Edits to a minibinder against a cupin barrel protein

The target was the Cupin 2 conserved barrel domain protein from Aminobacteriaceae, or possibly one domain of it.

Target sequence: MIICKDRQQKLKKDNPAGGTGSLHCLYAIPKGEGFSGSSFSMIGTMTLEPGASIGAHLHENDEECFVILSGEGLYEENDGTLHKVCAGDVTLTFRGERHGLSNTGKEPLVFIAMIVQ

Starting binder sequence: GKEEEEKEQKVLQEAKNFALKQVPEKKQANAEKHGGLLTKKQARRIARKAMALVRRKAKEAGVPMSVVRKFRRWLRQLLSLVINENADDDDDQ

Predicted starting complex, target first:
């Protein structure tokens, strides 16, 4: 199956997960619109504007992966530890864990996000 | 329980948002100096304002002092990652 870019859904989220600024989402699979029998519950290309952040939040019943494509930011792990992330880095958030992501730079932070259940 | 934890996370996130908004502004102001990073003086100013904010919000929400201590630890990490330790503190007037 191929989900062509021109059929993907755009969404702007303000204050994502209680964070600041805006997250621009380009969804291949919007949350709640997964295919029957698939574990993929969300797939999208995400852009955090400079100064924007996804607030730290819990993944109670799913797992999330970020693949950083460009820019740099600060990733908050489950225990509150902050790490720098840049292009090529991959983050994993397992069931029962919290995470967050902030763009403290001047360029857009672009990443792929995938949620599986 | 869950409502109390949500109040604590809200207080934490509001204070984090305040601090995070300050960083790009100060980096822009320093684009041609200090390697585009914050000076020690800028970091201390952000810390002072962010700590005042979290203490006020914690009191208003009735959340325990452990929330303020958790935020202080987080804030120290943030600032250590964005500061130029070699910057002249007098340049930030």

All structures and effects on binding were a model's predictions, and none was measured.

1. Changing the binder's lysine 27 to alanine was likely neutral for binding relative to the template (the best design so far, here the starting one). Lys27, in helix 1, had hydrogen-bonded to the backbone of target Thr104. Alanine made no steady contact, and binder Val23 also left that threonine, so these contacts seemed dispensable at this stage. The template was kept.

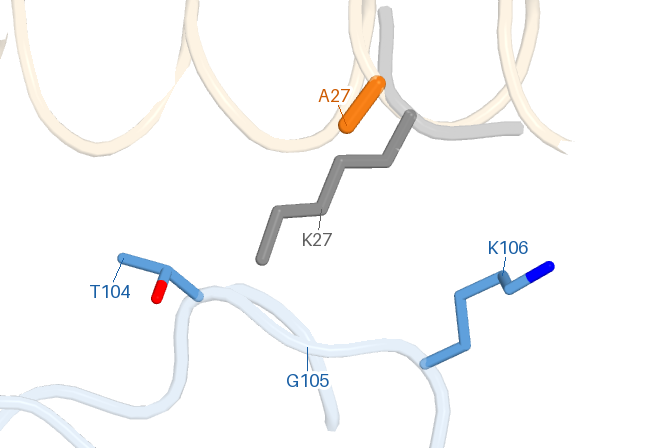
Lysine 27 to alanine near target Thr104, Gly105 and Lys106, with the old side chain gray, the new one orange and target residues blue. Each close-up shows one of several predicted models, with close polar atoms joined by dashes; some don't hold up in repeat predictions, and the text doesn't count them.

2. Glutamine 9 to isoleucine with leucine 20 to glutamate, both in helix 1, probably impaired binding. Isoleucine could not repeat the glutamine's hydrogen bond to target Arg98 and only grazed it. Glutamate exchanged packing on target Ser102 for a hydrogen bond, and binder Lys21 left target Thr20. Either edit could have been responsible.

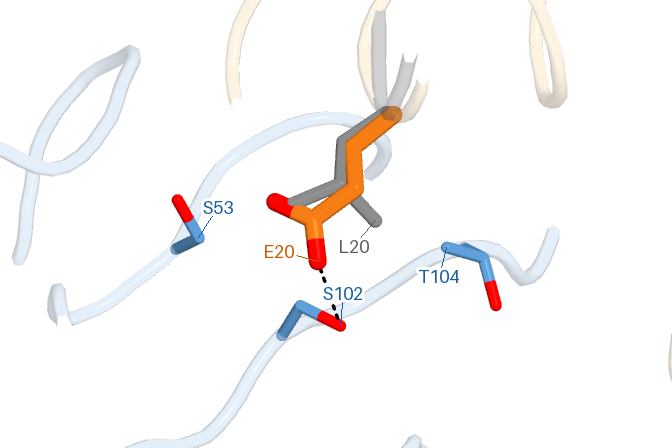
Leucine 20 to glutamate beside target Ser53, Ser102 and Thr104.

3. Per the model, asparagine 17 to serine with leucine 20 to methionine probably weakened recognition. Asn17, in helix 1, had hydrogen-bonded to the backbone of target Gly18 and Gly19 and packed against that loop. The shorter serine kept only the Gly18 bond, and binder Gln77 lost its packing on target Leu82. Methionine still lay against target Ser102, which made serine the likelier, though unproven, cause.

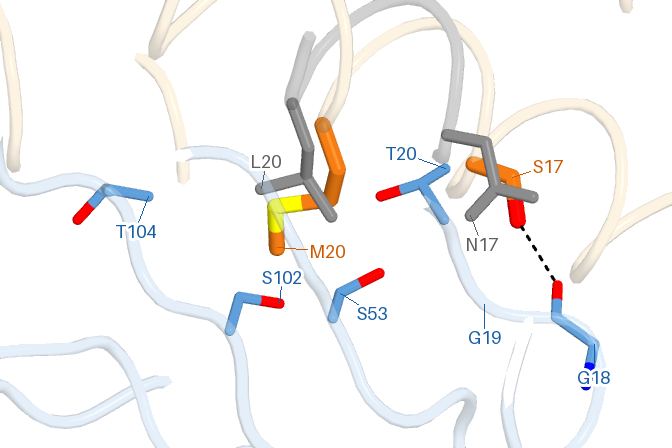
Asparagine 17 to serine and leucine 20 to methionine, with target Gly18 to Thr20 and Ser102.

4. Asparagine 17 to tryptophan, combined with arginine 73 to aspartate, tended to worsen predicted binding greatly. The model could not place this mutant reliably, so its contacts could not be read. Tryptophan may have been too bulky for the target's glycine loop. Arg73, in helix 3, had made no steady contact, but reversing its charge could also have mattered.

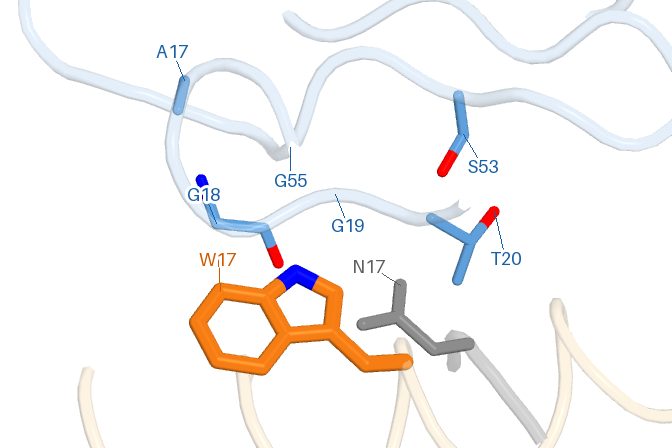
Asparagine 17 to tryptophan near target Ala17 to Thr20, Ser53 and Gly55.

5. The mutant carrying lysine 16 to serine and lysine 27 to asparagine was predicted to perform worse than the template. Asn27 preserved the bond to the backbone of target Thr104. Ser16, in helix 1, gave up the salt bridge to target Glu76, and binder Gln13 came off target Gly55. Since position 27 had tolerated alanine, the missing charge pair was the more plausible cause.

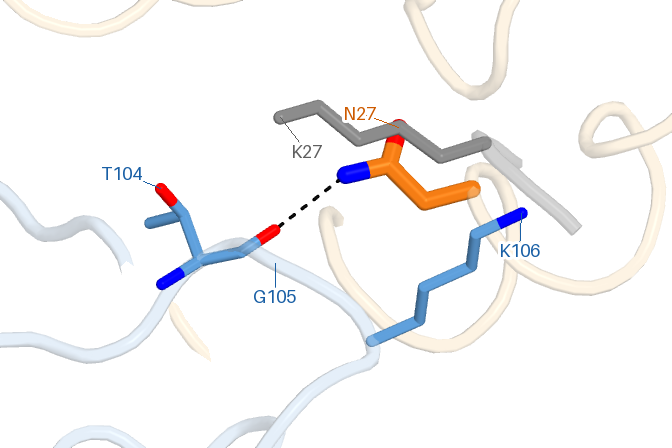
Lysine 27 to asparagine beside target Thr104, Gly105 and Lys106.

6. Given glutamine 77 to asparagine, the model expected improved binding. The shorter amide, in helix 3, lost a hydrogen bond to the backbone of target Gly80 but still bonded to and packed on target Leu82. Binder Leu78 now packed on Leu82 as well, suggesting that a closer hydrophobic fit outweighed the lost bond. This mutant became the template.

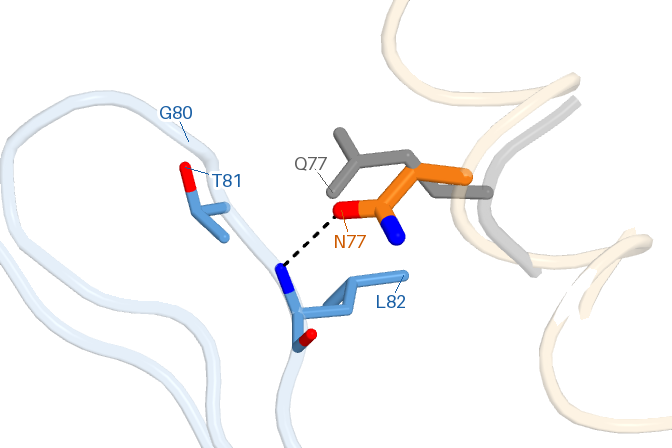
Glutamine 77 to asparagine against target Gly80, Thr81 and Leu82.

7. Proline 24 to phenylalanine with serine 80 to lysine was likely of large benefit to binding. In helix 1, Phe24 retained the proline's packing on target Gly51 and Thr104 and extended it to Pro50, a favorable partner for an aromatic ring. Binder Lys27 now packed on Thr104 and hydrogen-bonded to its side chain. Position 80, in helix 3, made no steady contact before or after, so the contacts pointed to phenylalanine, although the edits were not separated. Both were carried into the new template.

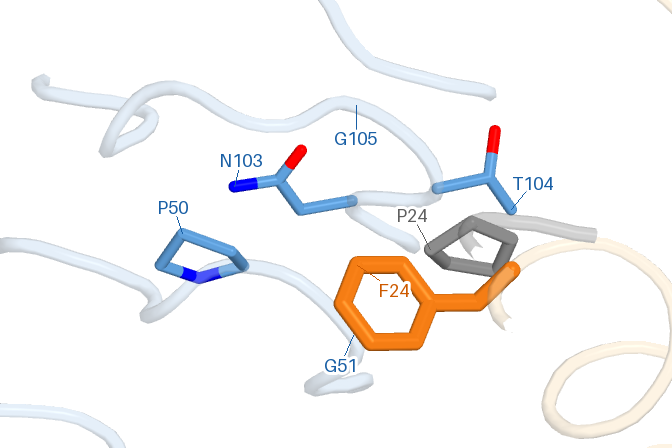
Proline 24 to phenylalanine among target Pro50, Gly51 and Asn103 to Gly105.

8. Lysine 16 to proline probably impaired binding severely. The salt bridge to target Glu76 vanished and binder Gln9 stopped packing on target Arg98, while binder Gln13 shifted from target Gly55 and Ala56 to Gly18. Proline lacks a backbone amide hydrogen, so it may have distorted helix 1 besides removing the charge.

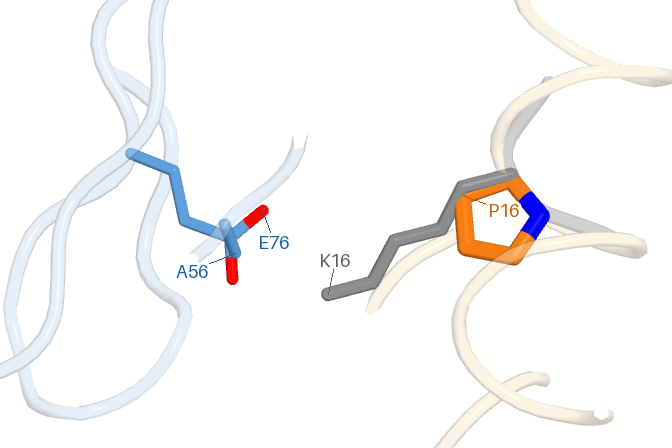
Lysine 16 to proline near target Ala56 and Glu76.

9. According to the model, lysine 27 to arginine with leucine 81 to arginine probably impaired recognition. Arg27 held on to target Thr104 and added a salt bridge to target Glu72. In helix 3, Leu81 had packed on target Leu82 and Lys84, with a backbone hydrogen bond to the latter. Arg81 instead lay on target Leu74 and bonded to the Leu82 backbone. A positive charge may have suited this partly hydrophobic, lysine-flanked patch poorly.

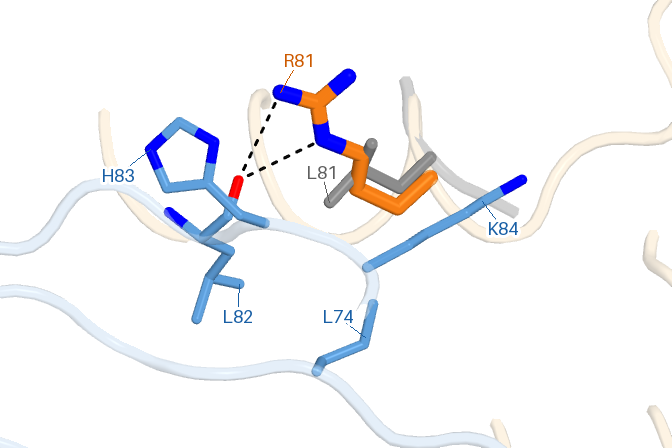
Leucine 81 to arginine against target Leu74 and Leu82 to Lys84.

10. Tryptophan 74 to tyrosine, in helix 3, tended to leave predicted binding alone. Tryptophan had hydrogen-bonded to target Glu76 and packed on target Leu82, whereas tyrosine packed on both. Aromatic coverage apparently served as well without the bond. The template retained tryptophan.

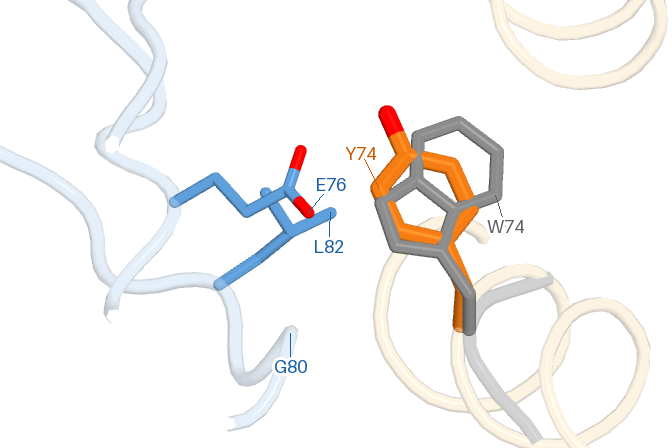
Tryptophan 74 to tyrosine beside target Glu76, Gly80 and Leu82.

11. With phenylalanine 24 to glycine and leucine 81 to glycine, the mutant performed far worse than the template in the prediction. Gly24 only brushed target Thr104, Gly81 had no steady partner, and binder Val23 and Lys27 lost their hold on Thr104. Stripping both side chains removed packing at separate patches and may also have loosened the helices.

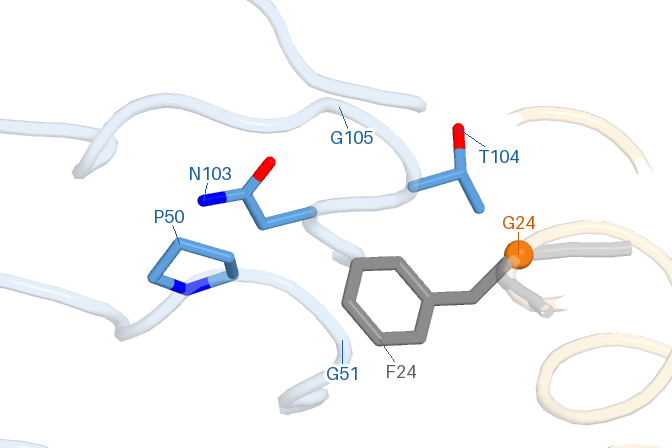
Phenylalanine 24 to glycine near target Pro50, Gly51 and Thr104.

12. For asparagine 17 to phenylalanine with leucine 20 to valine, the model expected greatly diminished binding. Phe17 spread over target Gly18 to Thr20, Ser53 and Gly55, but could not hydrogen-bond to the Gly18 backbone. The shorter valine made only glancing contact with target Ser102 and its neighbors. Broader contact at position 17 evidently did not offset the combined losses.

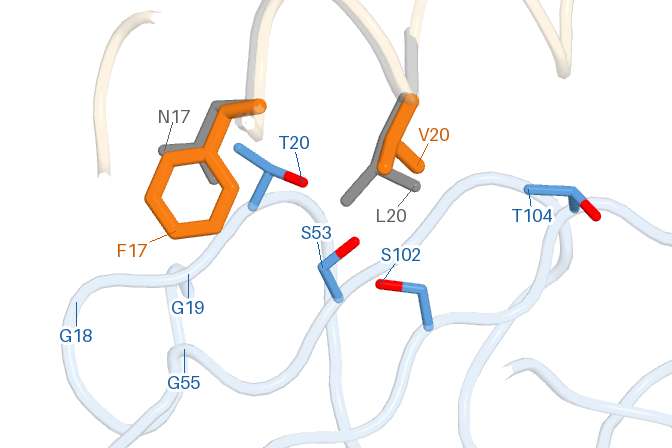
Asparagine 17 to phenylalanine and leucine 20 to valine, with target Gly18 to Thr20, Ser53, Gly55 and Ser102.

13. Phenylalanine 24 to histidine with isoleucine 83 to valine was likely neutral for binding. Histidine reproduced the packing on target Pro50, Gly51 and Thr104 and added hydrogen bonds to the backbone of Thr104 and Gly105. Position 83, in a binder loop, made no steady contact with either side chain. A flat ring seemed sufficient at position 24, and the template stood.

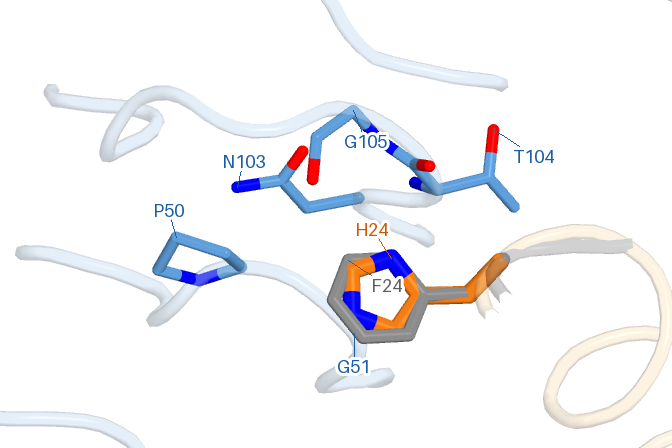
Phenylalanine 24 to histidine among target Pro50, Gly51, Thr104 and Gly105.

14. Phenylalanine 24 to methionine with lysine 27 to tyrosine probably impaired binding greatly. Methionine touched target Gly51 and Thr104 but missed Pro50. Tyr27 packed on target Lys106 instead of Thr104, which binder Val23 also left. Hydrophobicity alone may not have replaced the ring, but tyrosine could have shared the blame.

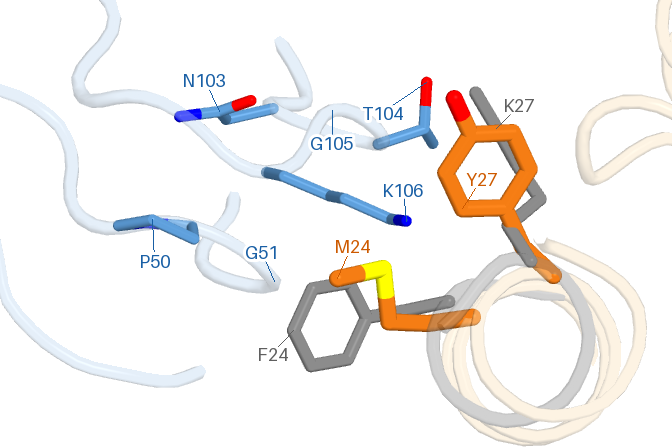
Phenylalanine 24 to methionine and lysine 27 to tyrosine, with target Pro50, Gly51 and Asn103 to Lys106.

15. Per the model, phenylalanine 24 to glutamine probably weakened recognition. Like methionine, glutamine kept target Gly51 and Thr104 and lost Pro50. This lone edit supported the inference that a ring reaching Pro50 contributed to binding.

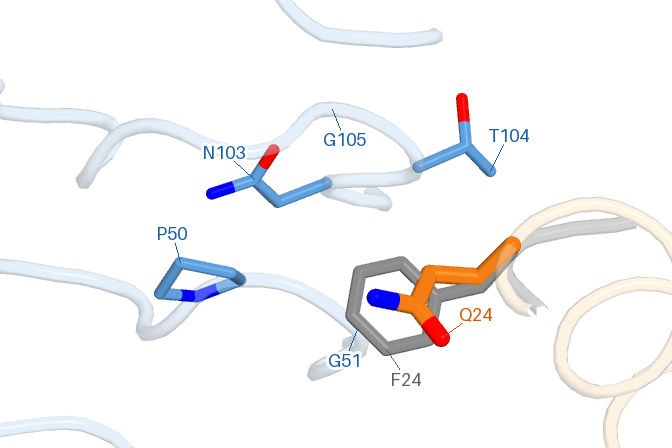
Phenylalanine 24 to glutamine beside target Pro50, Gly51 and Thr104.

16. Lysine 27 to glutamine, paired with leucine 81 to methionine, tended to worsen modelled binding. Methionine kept the leucine's contacts and added target Leu74 and His83. Gln27, however, scarcely reached target Thr104, and binder Val23 lost it. The Thr104 contacts may have mattered more than in the starting design, or the flexible methionine may have carried its own cost.

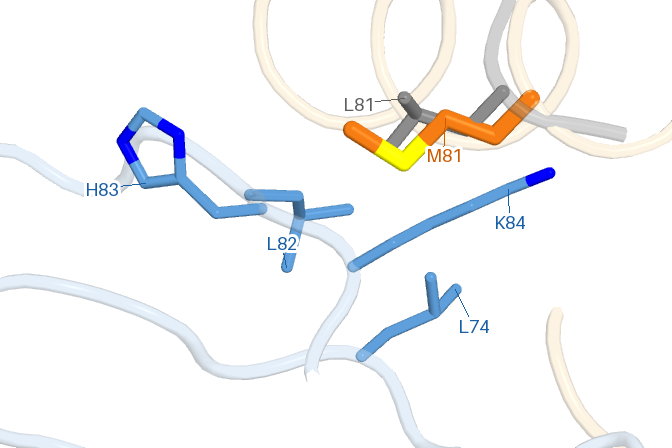
Leucine 81 to methionine against target Leu74 and Leu82 to Lys84.

17. The mutant with phenylalanine 24 to glutamine and leucine 81 to alanine was computed to perform far worse than the template. Gln24 touched only target Gly51, and Ala81 only target Leu74. Binder Val23 and Lys27 stopped packing on target Thr104, though small contacts formed elsewhere. Because glutamine alone had cost less, shortening Leu81 appeared to add a penalty.

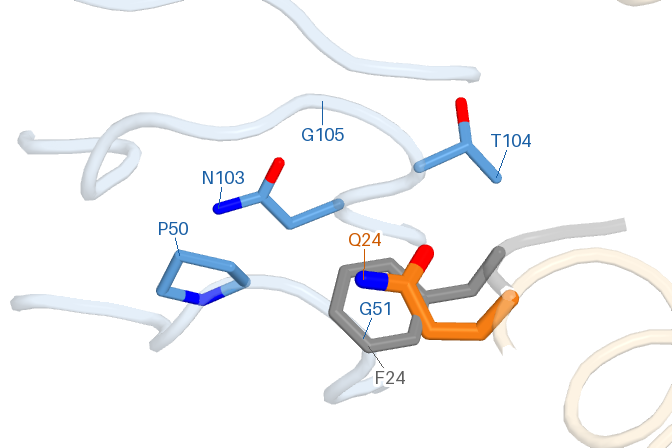
Phenylalanine 24 to glutamine near target Pro50, Gly51 and Asn103 to Gly105.

18. Given leucine 78 to asparagine, the model expected sharply diminished binding. Asn78, in helix 3, still packed on target Leu82, and binder Lys27 merely moved its bond to the backbone of target Thr104. These contacts did not explain so large a loss. A polar amide may have been costly against a leucine, or may have destabilized the binder.

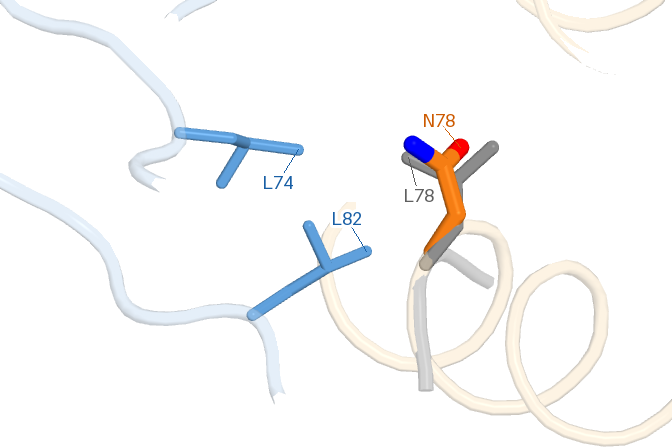
Leucine 78 to asparagine beside target Leu74 and Leu82.

19. Leucine 20 to isoleucine with leucine 78 to arginine was likely very detrimental to binding. No reliable arrangement of the complex emerged. Arginine put a charge where leucine had packed on target Leu82, consistent with the inferred need for a nonpolar side chain, but the branching of isoleucine near target Ser102 could also have contributed.

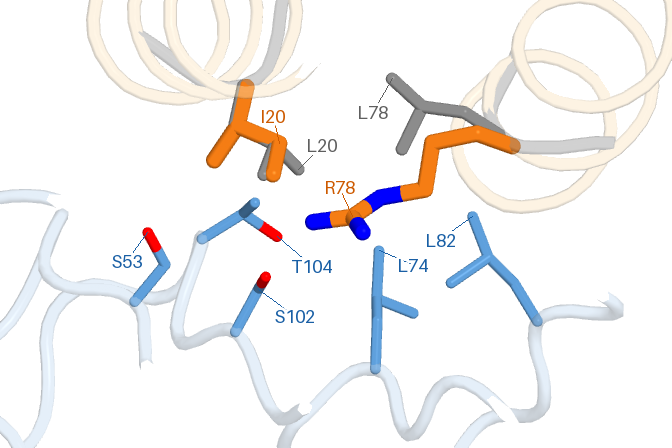
Leucine 20 to isoleucine and leucine 78 to arginine, overlaid on the template's pose, with target Ser53, Leu74, Leu82, Ser102 and Thr104.

The best design overall was mutant 7, which carried glutamine 77 to asparagine, proline 24 to phenylalanine and serine 80 to lysine. It was predicted to bind far better than the starting design, with a confidently modelled interface.

Final binder sequence: GKEEEEKEQKVLQEAKNFALKQVFEKKQANAEKHGGLLTKKQARRIARKAMALVRRKAKEAGVPMSVVRKFRRWLRNLLKLVINENADDDDDQ

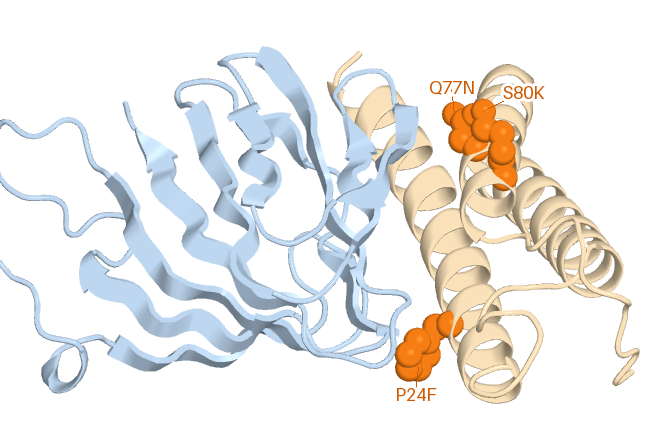
The whole final complex, with the target pale blue, the binder pale orange and side chains that differ from the start as orange spheres.

In helix 1, the predictions favored an aromatic ring at binder position 24, phenylalanine or histidine, covering target Pro50, Gly51 and Thr104, with Val23 and Lys27 also holding that threonine. They favored keeping binder Lys16 opposite target Glu76, Asn17 at the glycine loop, Leu20 on Ser102 and Gln9 at Arg98, although most of this evidence came from paired edits. In helix 3, they favored nonpolar coverage of target Leu82 by tryptophan or tyrosine at 74 and leucines at 78 and 81, with asparagine preferred to glutamine at 77.

The predictions disfavored proline at binder position 16, polar side chains at 78 and the loss of the ring at 24. With less certainty, they also disfavored bulky aromatics at 17 and small or charged residues at 81. Additional hydrogen bonds or salt bridges did not by themselves ensure better predicted binding.